The target was a DUF6514 family protein from Dysosmobacter.

Target sequence: MEKSLAGIAWCKGNPVHYYLLTEELENELKLYGVSVSYLGETAQTRGLTLSYQGAMRLLDLLRRGTVTPVTACDVVMDWLLDQD

Starting minibinder: MLKKEIEKLKKEIEELAKQISSKTVADKFRKKVIRELKEAKSLKMQIIVLKVIISHVKMYLKRARQ

Computed backbone of the complex, before any changes:
Amino acid sequence: MEKSLAGIAWCKGNPVHYYLLTEELENELKLYGVSVSYLGETAQTRGLTLSYQGAMRLLDLLRRGTVTPVTACDVVMDWLLDQD
Amino acid sequence: MLKKEIEKLKKEIEELAKQISSKTVADKFRKKVIRELKEAKSLKMQIIVLKVIISHVKMYLKRARQ
Repeated sequence: MEKSLAGIAWCKGNPVHYYLLTEELENELKLYGVSVSYLGETAQTRGLTLSYQGAMRLLDLLRRGTVTPVTACDVVMDWLLDQD
Repeated sequence: MLKKEIEKLKKEIEELAKQISSKTVADKFRKKVIRELKEAKSLKMQIIVLKVIISHVKMYLKRARQ
């Protein structure tokens, strides 16, 4: 599983890091997830979508909202439920 | 053989969706199954997207029970 930095936001003067998680499935397919880290705490959700663009839109949503690990899973679930 | 696996996965999603107390949320997952199956271009892709949806429903149920 690969983890790459996709964004940074600042919460109370400290960085929040947003990572793209990539899992290789069969040779050509990749499954994307997200990870949020803040002050040594990490919340991650693996295997969210096959869409790179969708995962990057979610990461941008998390970054713009300065979402921290405490609320990250709730935001991700709301995002999943509101997608069309 | 692949078609039998697809039907098994669809049945598993429906059984999980029945455990969701919010009818609105359960219906959102049912609609997601329909949409993803229409968009998948192969039987192997259908299996993959159904397994992803199962993980989403399980995540939802886990959080709803906390």

All structures and effects described here came from computation, and none was measured in an experiment.

The first mutant was Val25Met/Lys28Tyr, in the binder's second helix. Both original residues lay against target Leu81, and Lys28 also hydrogen-bonded to its backbone and formed a salt bridge with target Asp82. Predicted binding was far weaker, and the mutant could not be placed reliably on the target. The lost charge pair or the added bulk may have been responsible.

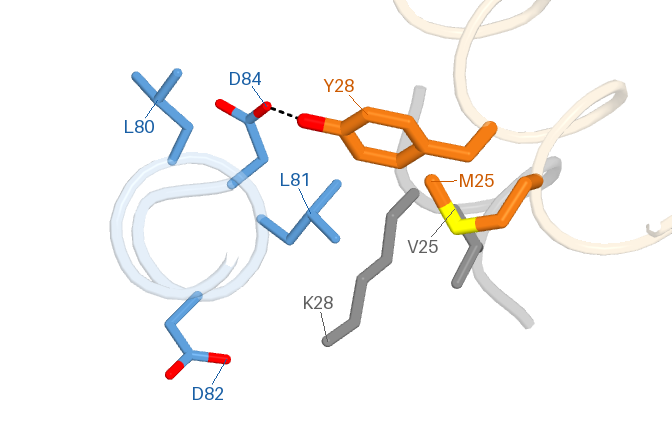
Val25Met/Lys28Tyr near target Leu80, Leu81, Asp82 and Asp84, with old side chains in gray, new ones in orange and target residues in blue. In every panel, a dashed line is a polar contact in that particular model; the description keeps to bonds found in a majority of the models.

His56Asn changed a third-helix residue that hydrogen-bonded to the backbone of target Leu48 and rested on target Leu80. The mutant scored above the starting design and became the parent sequence. Asn56 kept the Leu80 contact, and a smaller polar side chain may have fitted more easily beside the target's loop.

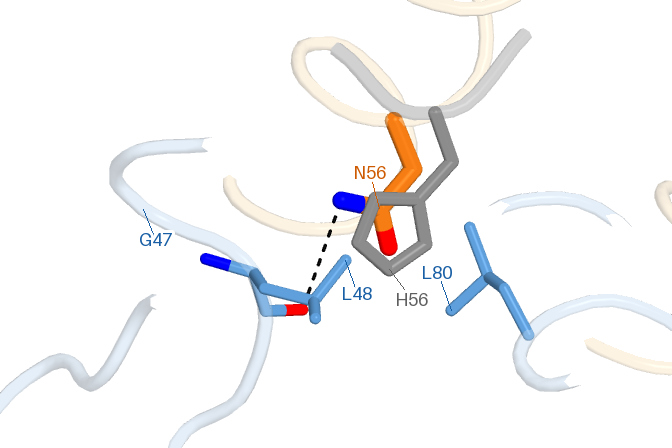
His56Asn beside target Gly47, Leu48 and Leu80.

Lys32Ile replaced a second-helix lysine that only grazed target Leu80. The predicted effect was strongly negative, and no dependable binding mode emerged. So slight a contact did not explain the size of the loss.

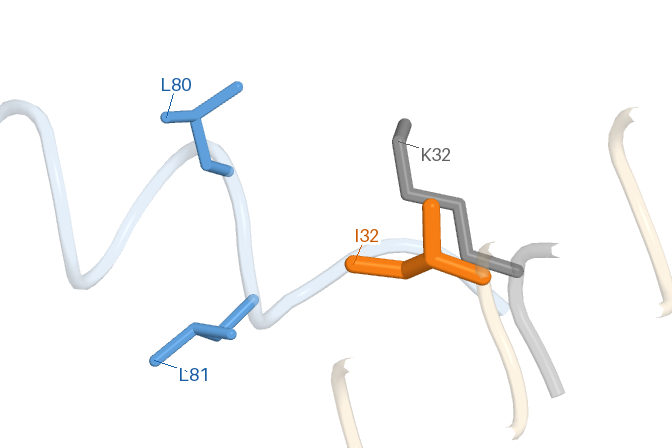
Lys32Ile with target Leu80 and Leu81.

Arg35Ile/Tyr60Met spanned the second and third helices. Binder Arg35 had hydrogen-bonded to the backbone of target Gln83 and touched target Asp84, while binder Tyr60 covered target Met77 and Leu81. The mutant scored far below the parent sequence, with its position on the target uncertain. An isoleucine side chain cannot donate a hydrogen bond and methionine lacks tyrosine's broad ring, so either edit could have contributed.

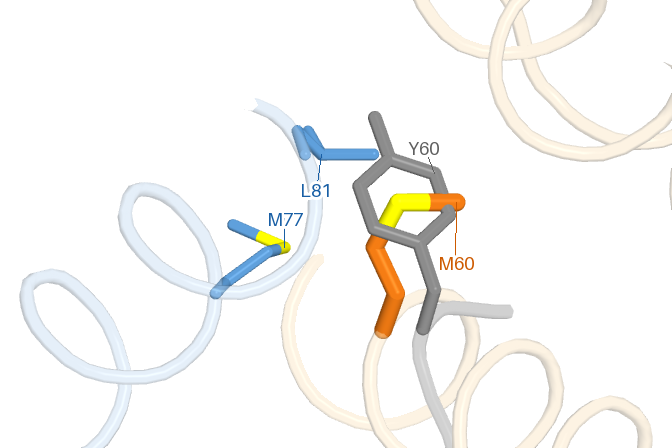
Tyr60Met with target Met77 and Leu81.

In Asn56Lys/Arg63Leu, both on the third helix, the original asparagine touched target Leu80, and the arginine met target Cys73 and paired with target Asp74. The combination was predicted to be very harmful and gave no convincing complex. Crowding by the longer lysine and loss of a polar partner for Asp74 were both plausible causes.

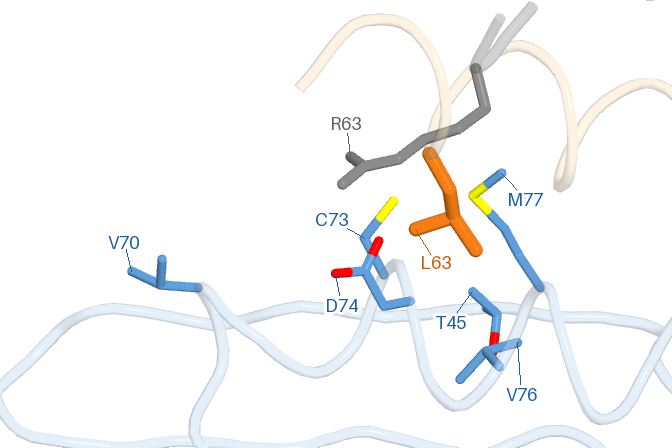
Arg63Leu among target Thr45, Val70, Cys73, Asp74, Val76 and Met77.

Arg65Asn altered a residue near the binder's C-terminus that had no lasting contact with the target. The edit was predicted to be harmless but brought no gain, and it was not kept. The asparagine likewise stayed out of the interface.

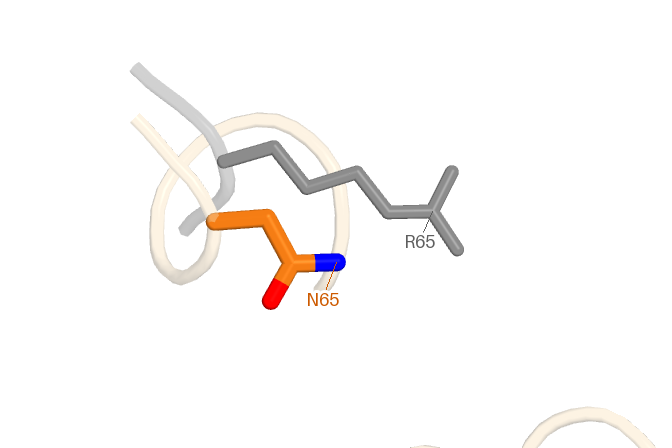
Arg65Asn, with no target residue close enough to draw.

Lys28Glu reversed the charge of the binder residue that leaned on target Leu81 and paired with target Asp82. This mutant was predicted to bind far more weakly, and its placement was unreliable. Glutamate probably turned attraction to Asp82 into repulsion. A need for that charge pair in this parent sequence would also fit the earlier mutant containing Lys28Tyr.

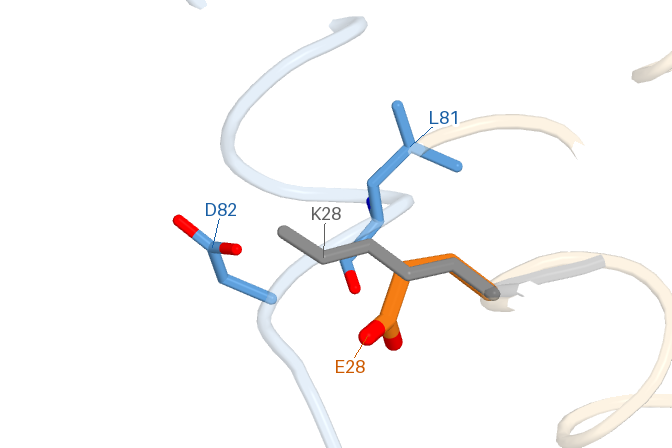
Lys28Glu laid onto the pose of the parent sequence, beside target Leu81 and Asp82.

Lys11Arg lay in the first helix, where the lysine made no consistent target contact. Predicted binding was essentially unchanged, and the parent sequence stood. Arg11 also stayed clear of the target. Elsewhere, binder Arg35 traded its packing against target Asp84 for a salt bridge, without evident benefit.

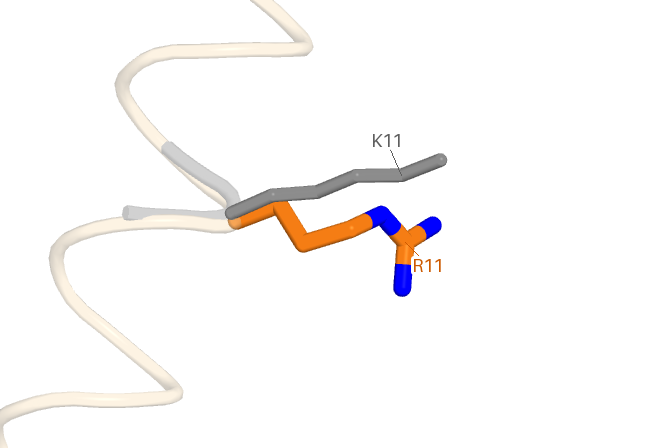
Lys11Arg, with no target residue within drawing range.

Val49Trp enlarged a third-helix residue that brushed target Leu50. The predicted effect was negative. Trp49 did pack against Leu50, and binder Lys32 gained a hydrogen bond to the backbone of target Leu80, but binder Val52 lost its contact with target Leu31. The bulky indole may have shifted the helix away from a better fit.

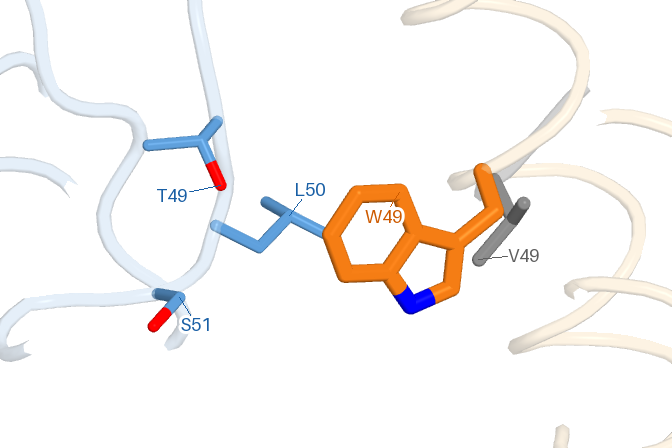
Val49Trp with target Thr49, Leu50 and Ser51.

Met59Lys changed a third-helix residue lying against target Thr45 and Met77. Predicted binding was stronger, and the edit was carried forward. Lys59 kept both contacts and added hydrogen bonds to the backbone of target Arg46 and Gly47, although binder Arg35 no longer touched target Asp84. The lysine's hydrocarbon stem probably stood in for methionine while its amine reached the backbone carbonyls.

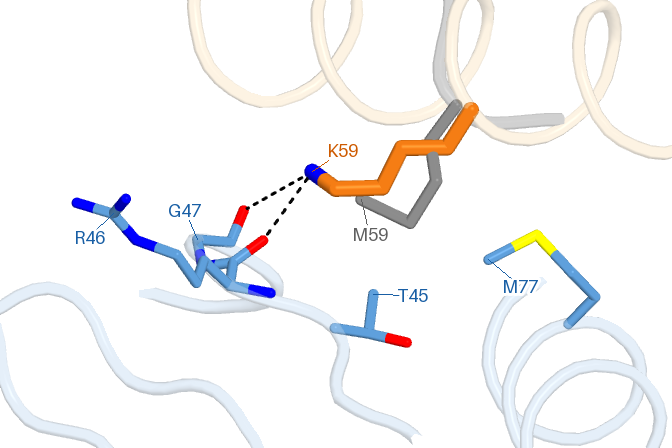
Met59Lys with target Thr45, Arg46, Gly47 and Met77.

Ala17Leu/Met45Leu combined a first-helix site outside the interface with a third-helix methionine that lightly touched target Leu29 and Leu50. The pair was predicted to be helpful and entered the parent sequence. Leu17 made no regular target contact and Leu45 kept the same light ones, so the contacts did not explain the gain, and neither edit could be credited alone.

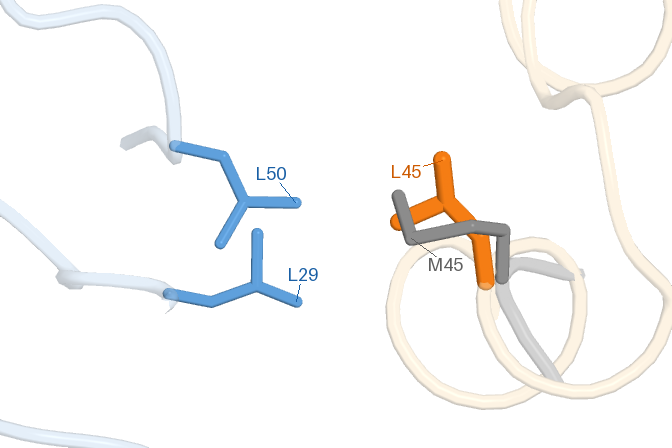
Met45Leu with target Leu29 and Leu50.

Lys32Ile was then made in this new background, where the lysine skimmed target Leu80 and Gln83. It scored far below the parent sequence. Ile32 retained only the faint Leu80 contact. The positive charge may have complemented the target's acidic C-terminus, or the β-branched isoleucine may have suited the helix poorly, but the contacts established neither.

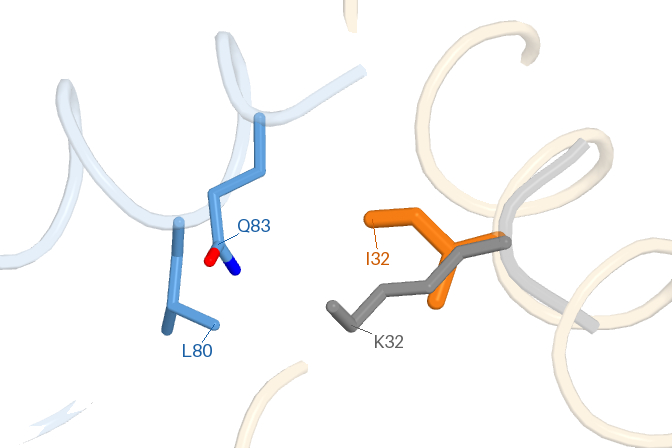
Lys32Ile with target Leu80 and Gln83.

Thr24Glu/Lys32Ile replaced the same lysine along with a second-helix threonine that had no persistent target contact. Predicted binding was much weaker. Glu24 found no partner on the target, and Ile32 just reached target Leu80. Since Lys32Ile alone had caused a large drop, it probably accounted for this one.

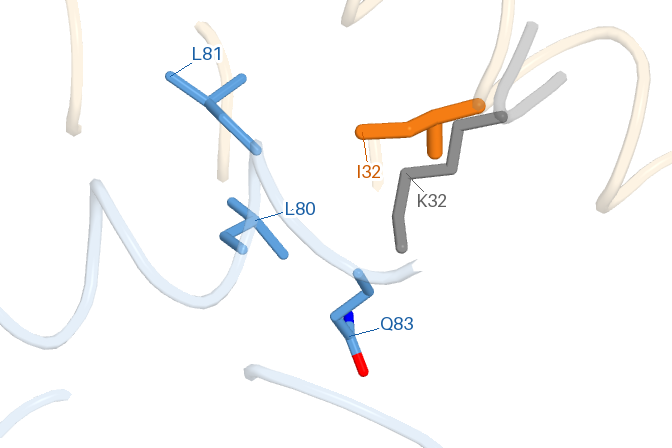
Lys32Ile with target Leu80, Leu81 and Gln83.

Lys59Leu/Arg63Tyr changed neighboring turns of the third helix. Binder Lys59 had contacted target Thr45 and Met77 and hydrogen-bonded to the backbone of target Arg46, while binder Arg63 touched target Cys73 and formed a salt bridge with target Asp74. The mutant was predicted to bind more tightly and became the parent sequence. Leu59 kept the packing without the hydrogen bond. Tyr63 lay across target Cys73, Asp74 and Met77 and hydrogen-bonded to Asp74, and binder Tyr60 regained contact with Met77. Enclosing that methionine in nonpolar surface probably outweighed the polar contacts given up.

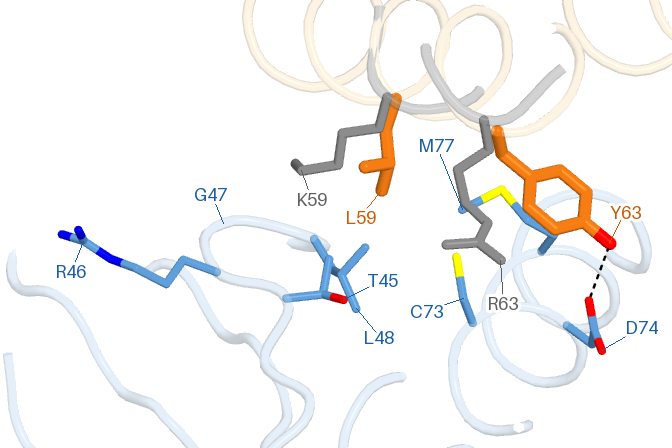
Lys59Leu/Arg63Tyr with target Thr45, Arg46, Gly47, Leu48, Cys73, Asp74 and Met77.

In Val25Met/Arg35Asn, the original valine sat on target Leu81, and the arginine lay along target Gln83 and hydrogen-bonded to its backbone. The predicted effect was large and negative. Met25 still reached Leu81, whereas Asn35 lost touch with the target, probably because it was too short. However, Val25Met had also been part of an earlier large loss, and neither edit was tested alone.

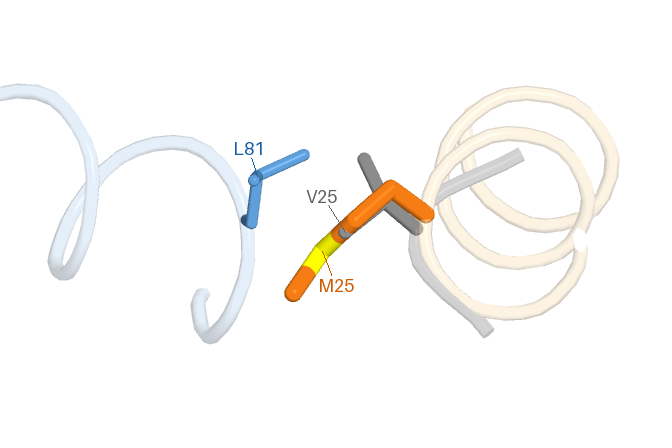
Val25Met beside target Leu81.

Tyr63Arg restored the binder's original residue in place of the ring that covered target Cys73, Asp74 and Met77 and hydrogen-bonded to Asp74. The mutant scored below the parent sequence. Arg63 touched Cys73 and recovered the salt bridge with Asp74, but did not pack against Met77. This isolated a contribution from tyrosine and suggested that its wider packing was worth more here than a charge pair.

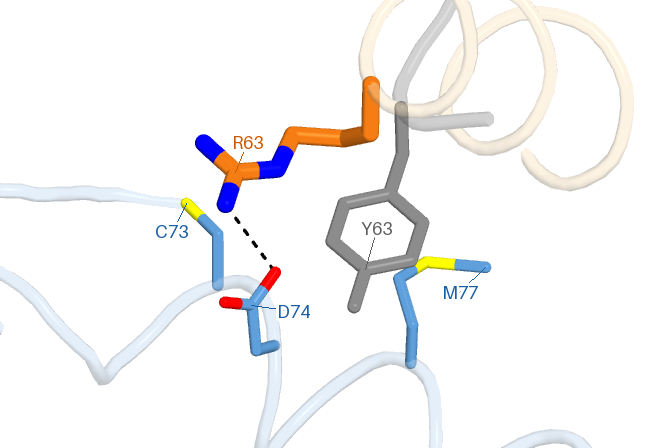
Tyr63Arg with target Cys73, Asp74 and Met77.

Lys44Ser/Leu59Ala shortened two third-helix residues, a lysine in marginal contact with target Asn27 and the leucine seated on target Thr45 and Met77. The pair was predicted to be harmful. Ser44 made no lasting contact, and Ala59 only grazed Met77. Alanine was probably too small for a space that methionine, lysine and leucine had each filled.

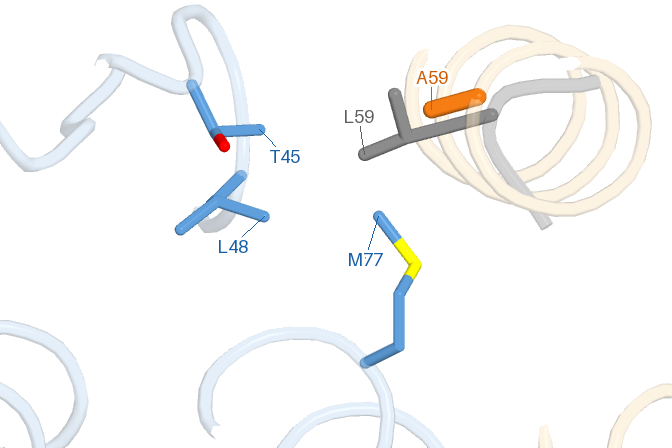
Leu59Ala with target Thr45, Leu48 and Met77.

Lys44Glu reversed the charge of the binder lysine that brushed target Asn27. It scored about level with the parent sequence and was not kept. Glu44 had no regular target contact. This tolerance pointed to Leu59Ala as the likelier cause of the preceding loss.

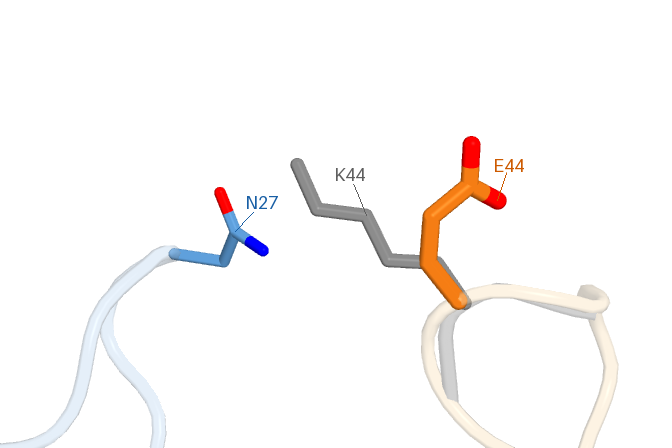
Lys44Glu beside target Asn27.

The best design overall carried Ala17Leu/Met45Leu/His56Asn/Met59Leu/Arg63Tyr. Its predicted binding was far stronger than that of the starting design, and its interface was modelled with confidence.

Final sequence: MLKKEIEKLKKEIEELLKQISSKTVADKFRKKVIRELKEAKSLKLQIIVLKVIISNVKLYLKYARQ

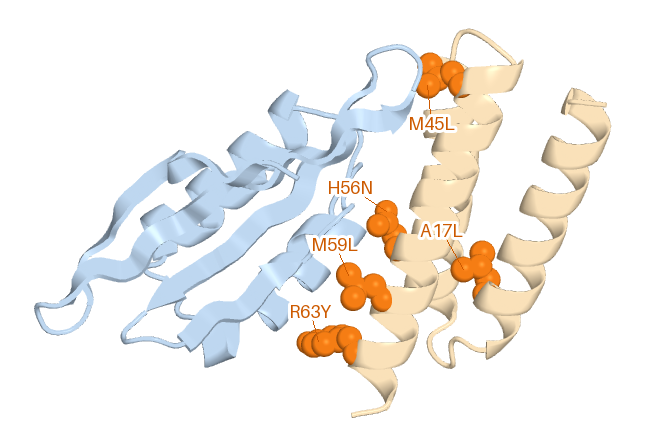
The whole final complex, with the target in pale blue, the binder in pale orange and side chains that differ from the start as orange spheres.

The predictions favored a largely nonpolar binder face over target Met77, Leu80 and Leu81, supported by a few hydrogen bonds. On the binder's third helix, they favored a side chain at position 59 large enough to span target Thr45 and Met77, Tyr60 over target Met77 and Leu81, and tyrosine at 63 to combine ring packing with a hydrogen bond to target Asp74. A compact polar asparagine suited position 56, which in the final model hydrogen-bonded to the backbone of target Leu48. Binder Ile48 and Val52 supplied aliphatic packing against target Leu50, with Val52 also reaching target Leu31.

On the binder's second helix, Val25 and Phe29 covered target Leu81, and Phe29 also met target Leu80. The predictions favored keeping long, basic side chains near the target's acidic C-terminus. The evidence was clearest for binder Lys28 and Lys32, although the Lys28 salt bridge was absent from the final model, and less direct for binder Arg35, which was changed only in double mutants. They disfavored an acid at binder position 28, isoleucine at 32, tryptophan at 49 and probably alanine at 59, while the single edits at 11, 44 and 65 made little difference.